# An antibody Fv against an Sm domain

A phenylalanine on one strand of the target, a eukaryotic Sm domain-containing protein, sits among side chains from two heavy-chain loops of the starting antibody Fv.

Target sequence: MSTGGAEKPGSGVGGGGGGSVKTPSDFLKSIRGRPVVVKLNSGVDYRGILACLDGYMNIAMEQTEEYVNGQLKNKYGDAFIRGNNVLYISTSKQTLTDGA

Starting design: VH: QVQLKESGPGLVAPSQSLSITCTVSGFSLTELLIHWVRQPPGKGLEWLGMMAHDGFPVYNSALKSRLSISKDNSKSQVFLKMNSLQTDDTAMYYCASESVSNGNKLDYWGQGTSVTVSS VL: DIVMTQSPSSLAMSVGQKVTMNCKSSQSLLLSKNGENALAWYQQKPGQSPKLLIYFASTRYSGVPDRFIGSGSGTDFTLTISSVEAEDLADYFCQQSTGSPVTFGGGTKVEIK

Here is the predicted structure of the unmutated complex.
């Protein structure tokens, strides 16, 4: 019955709980649905709710705002961030960088 | 080799809805981002939005209230719907692909489908 | 959204001449971690779809002739055709993919005298 709506299938299983985040991918799965900051290689911050991610660090986000030099520049709502552009992802408790 | 082909109505009356299908072959939609781009006659390219590989759509914010993008992976098709058409929506409509694993470029484009909005 | 501004809007050149066109972005396109810029160039010949020429500001796409040269960094980019040919009659568009929405420049029309 989804007319005009897109399905947003998750790319991974539900994240594991607290004491055993073993890989960057496990961490990313554990933070789905949480507020995150995605720092782009360009120096821009995207702040919003993590909806989906994949193994290339491609990221789908909701309620997304773009900050440049600490200043709000845009409100996108839904946003897609290319993994090539991602420097790191952080929450209030953890930061994940590309393992390179 | 990715190939894309757009299929649309040609002529649409004002205030009606536009539906265009992009049929993709040569690669799985689960490995591609599919962009929609339009070009009014004699004018430049305007990005409309994108369907991500995982089913997440993103829209041009200026057009977002009128747009819907969806897909069917099993048929290898991506759909663009635009409501409340006006004459300035007359354009060539393209779909184009971006590789999920090797992005930052729209390396394959369909031939385009012409849409005229006329009373 | 990142605004992409191209200049000139049009130009005409004789075969064998050097063509230079410019693209300026309202924000830096530099991916500081690896030194690349998220900037692509497309060629659109009359009656045809756009075709990718250059990505990451200076990398030629497969099959693109050596006469097409992309350069620049940050906010200022240039596409050069070192010795223009009759088949290069086209519109040329730059495009950024640094942020979530991609945006295109307004284009430069190249005519051959």
């Amino acid at each position: 019955m989804s007319t005009g709506g897109a399905e947003k299938p998750g790319s991974g299983v539900g994240g594991g709980g607290g004491g055993s985040v073993k890989t960057p991918s496990d961490f990313l799965k554990s933070i789905r649905g949480r507020p995150v900051v995605v720092k782009l290689n360009s120096g821009v911050d995207y702040r919003g709710i993590l909806a989906c991610l994949d193994g290339y660090m491609n990221i789908a986000m909701e309620q997304t705002e773009e900050y440049v030099n600490g200043q709000l520049k845009n409100k996108y709502g839904d946003a897609f961030i290319r993994g090539n552009n991602v420097l790191y992802i952080s929450t209030s408790k953890q930061t994940l960088t590309d393992g390179a | 080799q990715v190939q894309l082909k757009e299929s649309g109505p040609g002529l649409v009356a004002p205030s009606q809805s536009l539906s265009i299908t992009c049929t993709v072959s040569g690669f799985s939609l689960t490995e591609l981002l599919i962009h929609w781009v339009r070009q009014p006659p004699g004018k430049g390219l305007e990005w409309l939005g994108m369907m991500a590989h995982d089913g997440f759509p993103v829209y041009n914010s200026a057009l977002k209230s009128r747009l819907s993008i969806s897909k069917d992976n099993s048929k290898s098709q991506v759909f663009l719907k635009m409501n409340s058409l006006q004459t300035d929506d007359t354009a060539m409509y393209y779909c184009a692909s971006e590789s999920v694993s090797n992005g930052n470029k729209l390396d394959y484009w369909g031939q385009g489908t012409s849409v005229t909005v006329s009373s | 959204d990142i605004v992409m501004t191209q200049s000139p809007s049009s130009l005409a050149m004789s075969v064998g001449q050097k063509v230079t066109m410019n693209c300026k972005s309202s924000q830096s396109l530099l991916l500081s971690k690896n030194g690349e810029n998220a900037l692509a160039w497309y060629q659109q010949k009359p009656g045809q779809s756009p075709k990718l020429l250059i990505y990451f500001a200076s990398t030629r796409y497969s099959g693109v002739p050596d006469r097409f040269i992309g350069s620049g960094s940050g906010t200022d980019f240039t596409l050069t055709i070192s010795s223009v040919e009759a088949e290069d009659l086209a519109d040329y568009f730059c495009q950024q993919s640094t942020g979530s929405p991609v945006t295109f420049g307004g284009g430069t029309k190249v005519e051959i005298k």

All structures here are computed, and each outcome reflects a prediction about the interface rather than a measured affinity. H: and L: mark the binder's heavy and light chains, target residues carry no prefix, and numbering is sequential along each chain. The phenylalanine is F80. Nearby, R82 forms a salt bridge with H:E98.

## CDR-H1 and CDR-L1

The first design is H:L33->F, changing a CDR-H1 leucine that packs against F80. Predicted affinity falls steeply, and no reliable bound structure emerges. F80 already has close neighbors in H:M50, H:A52, H:H53 and H:V58, so a rigid ring may not fit. The starting design stays.

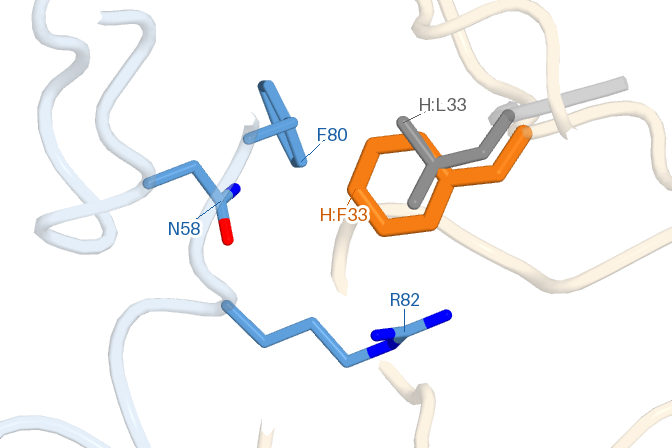
H:L33->F near N58, F80 and R82, with the old side chain in gray, the new one in orange and target residues in blue. Here and below, any dashes link polar atoms that lie close in one sampled model; the text counts only contacts that most of the models share.

L:L31->I changes a CDR-L1 leucine resting on N85. The predicted effect is positive, making this the best design so far. Isoleucine keeps that contact and gains a backbone hydrogen bond to N41. Elsewhere, H:D54 meets C52 and H:F56 reaches A51, while L:S100 stops packing on Y46. Branching nearer the backbone may settle the loop in a more favorable position.

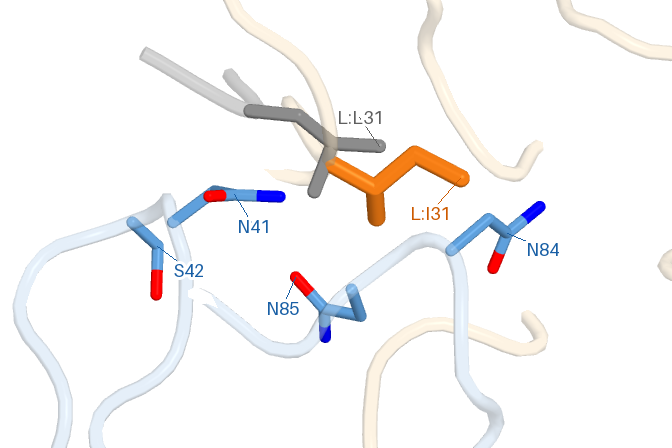
L:L31->I beside N41, S42, N84 and N85.

Next comes H:L33->P + H:P57->V + L:I31->V. The leucine lies against F80, the CDR-H2 proline grazes D78, and the isoleucine contacts N41 and N85. This is a far poorer predicted binder, without a dependable pose, and it is dropped. Proline could distort CDR-H1 beside F80, but the combined edits leave the cause open.

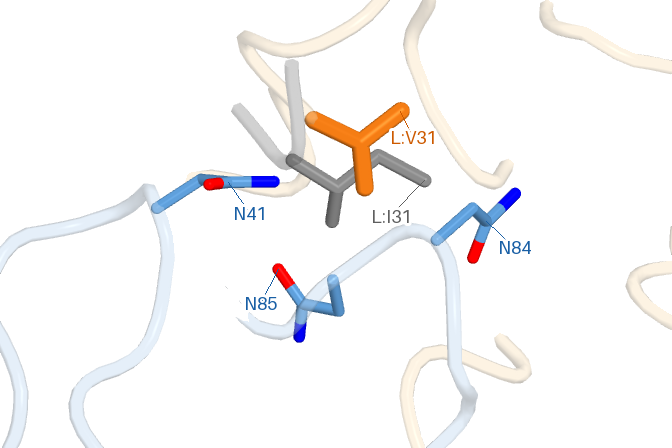
L:I31->V with N41, N84 and N85.

## CDR-H2 along the target's strands

H:P57->V is now tested alone, at the proline that only brushes D78. It is expected to hurt, and the proline stays. Valine touches D78 just as lightly, so contacts do not explain the result. Proline's constrained backbone may help shape the loop.

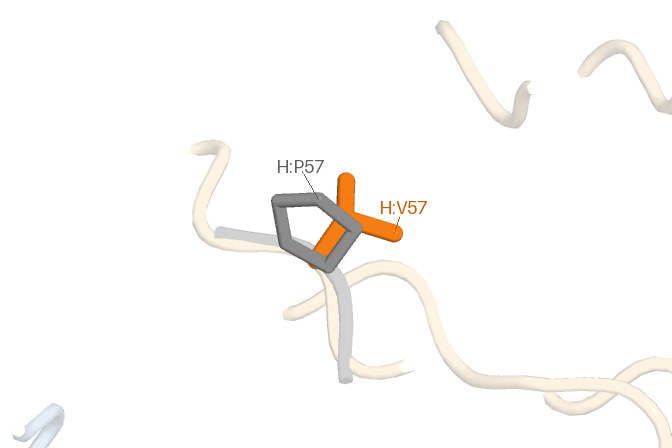
H:P57->V, with no target residue close enough to be drawn.

H:F56->Y adds a hydroxyl to a ring spread over A51, A60, E62 and D78. Predicted affinity falls, so phenylalanine is retained. Tyrosine packs on A51 and C52 but leaves the other partners, although L:S97 gains a backbone hydrogen bond to R82. The hydroxyl may be awkward to accommodate, displacing the ring.

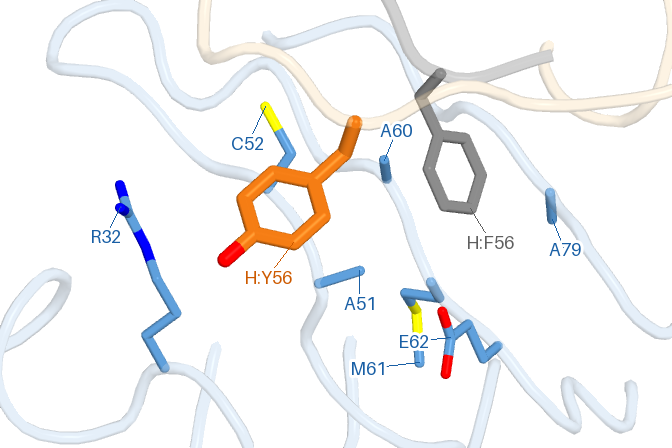
H:F56->Y near A51, C52, A60, M61 and E62.

## Around F80, R82 and N84

In CDR-H3, H:N104->K replaces an asparagine that hydrogen-bonds to N84. The edit is predicted to weaken binding severely and is discarded. The complex cannot be modelled with confidence. Lysine probably cannot reproduce the short amide's hydrogen bond, and it brings positive charge near R82.

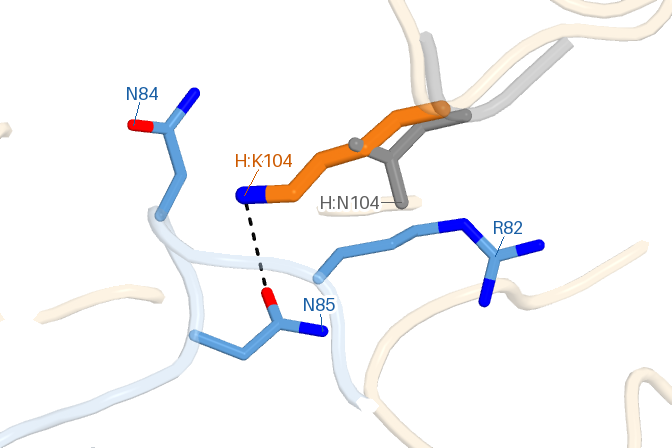
H:N104->K near R82, N84 and N85.

H:A52->W + H:V58->W + L:P101->Y introduces aromatic side chains where alanine touches F80, valine touches A79 and F80, and the CDR-L3 proline touches Y76. The predicted effect is strongly negative, and none is kept. No trustworthy pose results. Crowding around F80 is plausible, though no single edit can be blamed.

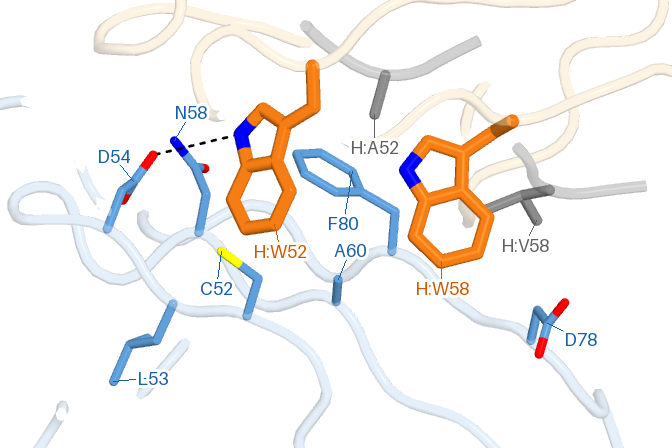
H:A52->W + H:V58->W near C52, D54, A60, D78 and F80.

The next design is H:N104->E + L:S32->G + L:S97->P. The asparagine bonds to N84, L:S32 skims N41, and L:S97 in CDR-L3 packs against R82. It is a poorer predicted binder and is set aside. Glutamate lies against R82 without the N84 bond, glycine grazes N41 and N84, and proline's backbone bonds to R82. L:T98 also loses its backbone hydrogen bond to N85, and L:P101 leaves Y76. Giving up the N84 bond may contribute, but the edits cannot be separated.

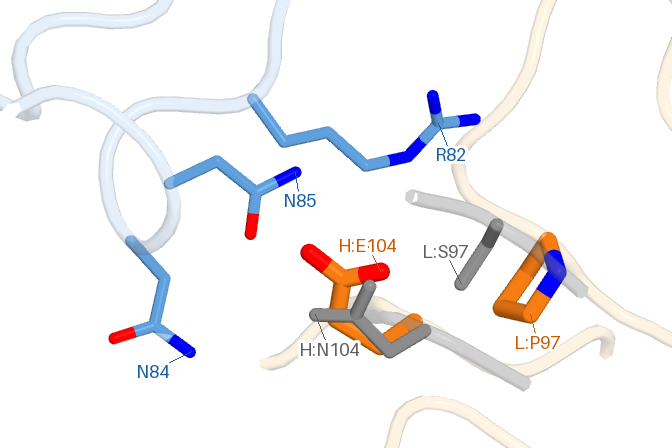
H:N104->E + L:S97->P around R82, N84 and N85.

L:S97->E puts an acid in place of the serine lying against R82. Predicted affinity drops, and serine remains. Glutamate packs on R82 without forming a salt bridge, while H:V100 gains a backbone hydrogen bond to that arginine. With H:E98 already paired to R82, another carboxylate may shed water for little return.

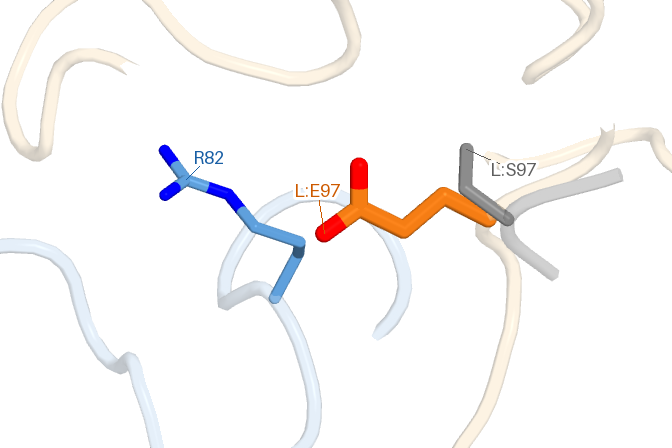
L:S97->E beside R82.

H:E98->K + L:S97->E + L:S100->L changes the salt-bridge partner of R82, the serine against R82, and a serine that packs on A79 and hydrogen-bonds with Y46 and the F80 backbone. The combination is expected to hurt badly and is not carried forward. Its bound position is uncertain. Reversing the charge opposite R82 is a likely contributor, though it is not tested alone.

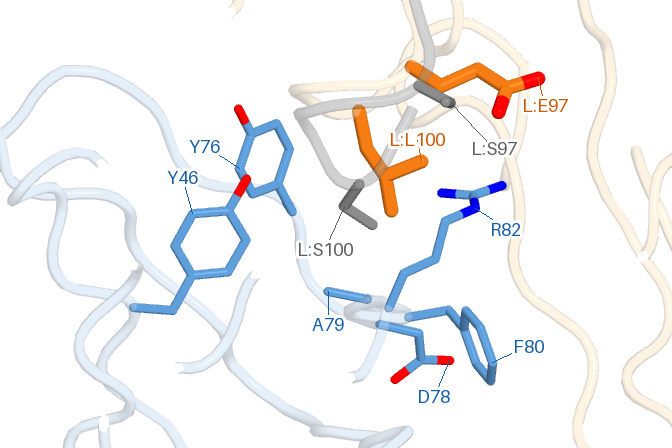
L:S100->L + L:S97->E laid onto the earlier design's pose, near Y46, Y76, A79, F80 and R82.

In H:V58->Y + H:S101->H + L:S32->D, the original residues respectively pack on A79 and F80, rest on Y56, and brush N41. The predicted effect is negative, leaving the best design so far unchanged. Tyrosine adds D78, while histidine and aspartate keep their predecessors' partners. New backbone hydrogen bonds reach N58, S42 and N85, but H:D54 leaves C52 and H:F56 leaves A51 and A60. That lost CDR-H2 packing may outweigh the gains.

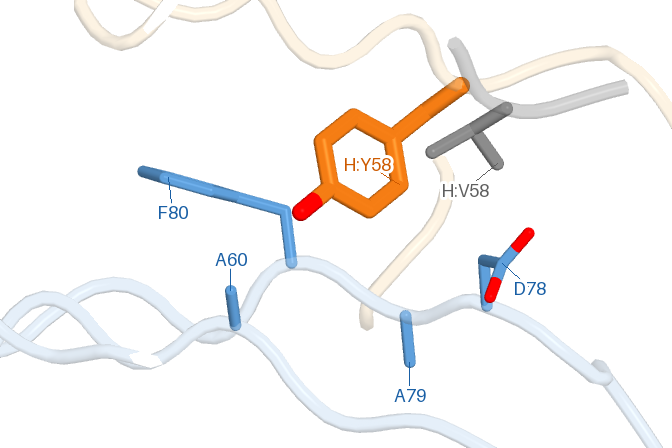
H:V58->Y beside A60, D78, A79 and F80.

## CDR-H3 and CDR-L3

H:G103->V adds a side chain at a CDR-H3 position with no persistent target contact. Predicted affinity rises, and this becomes the best design so far. Valine packs against R82, and the backbone of H:V100 hydrogen-bonds to N58. Arginine's long side chain offers a surface for nonpolar packing, and replacing glycine may also steady the loop.

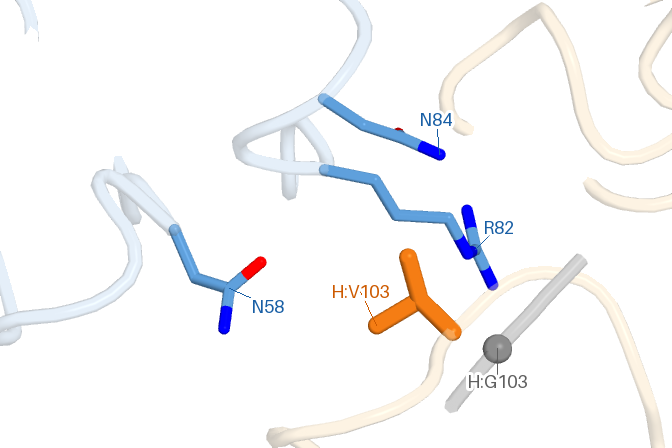
H:G103->V near N58, R82 and N84.

H:S101->R + L:T98->Y + L:P101->R follows. The serine rests on Y56, the threonine by now only grazes N85, and the proline no longer has a steady partner. This is a better predicted binder, and all three edits carry forward. H:R101 both packs on and hydrogen-bonds to Y56. L:Y98 packs on N85 and bonds to S42, while L:R101 merely brushes Y76. Longer side chains that combine packing with polar contacts may explain the gain, but their shares are unknown.

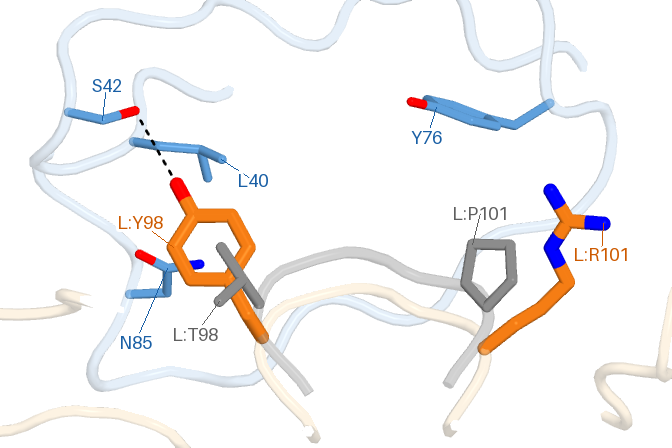
L:T98->Y + L:P101->R with L40, S42, Y76 and N85.

L:Y98->N replaces the tyrosine spanning N85 and S42. It is predicted to weaken binding, so tyrosine stays. Asparagine hydrogen-bonds to N85 through both backbone and side chain, but the S42 bond and the ring's packing disappear, and L:S100 stops packing on F80. The tyrosine's reach and surface seem worth more than extra bonding to N85.

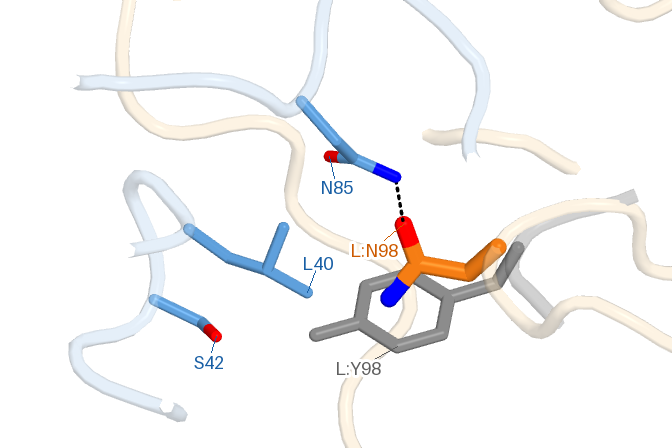
L:Y98->N near L40, S42 and N85.

L:S100->V changes the serine that packs on A79 and F80 and bonds to the F80 backbone. Predicted affinity is essentially unchanged, and serine is kept. Valine packs on Y46, Y76, A79 and F80, while H:F56 gains M61 and H:V58 gains D78. The serine's hydrogen bond is lost, as is the one from the L:G99 backbone to R82. Added packing appears to offset the lost polar contacts.

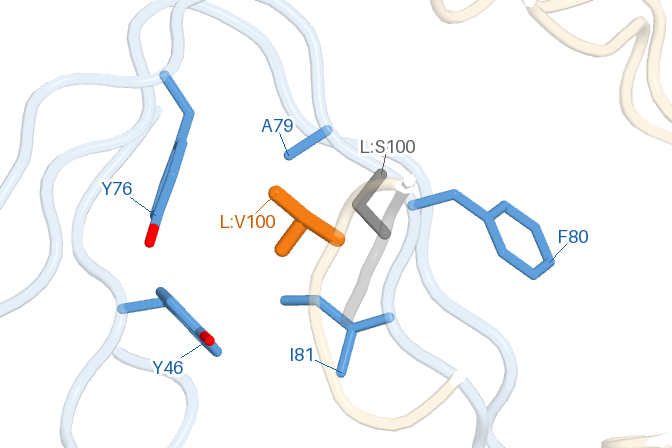
L:S100->V among Y46, Y76, A79, F80 and I81.

## CDR-L2

L:F56->V shrinks a phenylalanine that only just reaches N84. The design is a poorer predicted binder, and the edit is dropped. Valine makes no lasting target contact. So faint a contact explains little, and the ring may instead support neighboring loops.

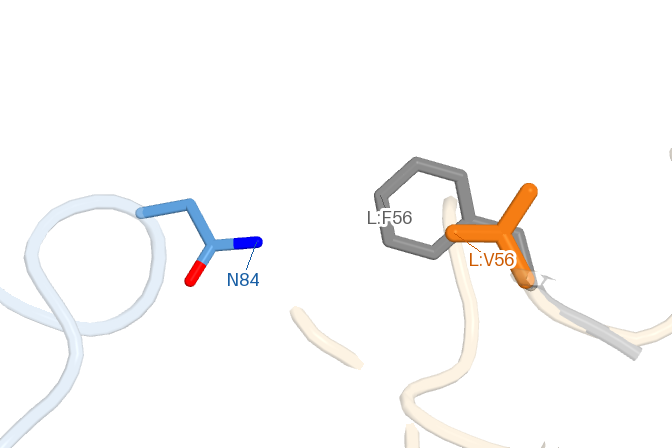
L:F56->V near N84.

## What the target wants

The best design overall carries L:L31->I + H:G103->V + H:S101->R + L:T98->Y + L:P101->R. It is a far better predicted binder than the start, with a confidently modelled interface.

Final design: VH: QVQLKESGPGLVAPSQSLSITCTVSGFSLTELLIHWVRQPPGKGLEWLGMMAHDGFPVYNSALKSRLSISKDNSKSQVFLKMNSLQTDDTAMYYCASESVRNVNKLDYWGQGTSVTVSS VL: DIVMTQSPSSLAMSVGQKVTMNCKSSQSLLISKNGENALAWYQQKPGQSPKLLIYFASTRYSGVPDRFIGSGSGTDFTLTISSVEAEDLADYFCQQSYGSRVTFGGGTKVEIK

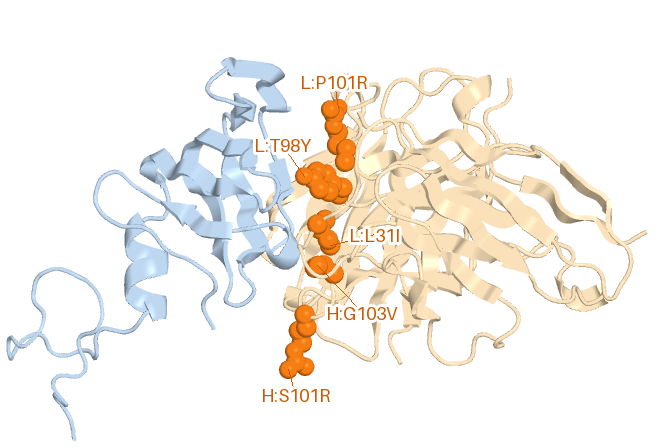
The final complex, with the target in pale blue, the binder in pale orange and side chains that differ from the start as orange spheres.

The predictions favor keeping the close fit of H:L33, H:M50, H:A52 and H:H53 around F80, with H:V58 on neighboring A79. Along the strands, they prefer phenylalanine at H:56, with proline beside it at H:57. R82 is best served by the acid H:E98, a small hydrophobe at H:103 and serine at L:97, while N84 suits the neutral amide of H:N104.

Toward N41, S42 and N85, the predictions favor isoleucine at L:31 and a long, hydrogen-bonding aromatic at L:98. Arginine at H:101 fits Y56, although its benefit is seen only in combination. L:100 accepts serine or valine.

They argue against extra bulk around F80, charge at H:104, a second acid beside R82 at L:97 and, less certainly, reversing the charge of H:E98. They also favor keeping H:P57 and L:F56, even though both make little direct contact with the target.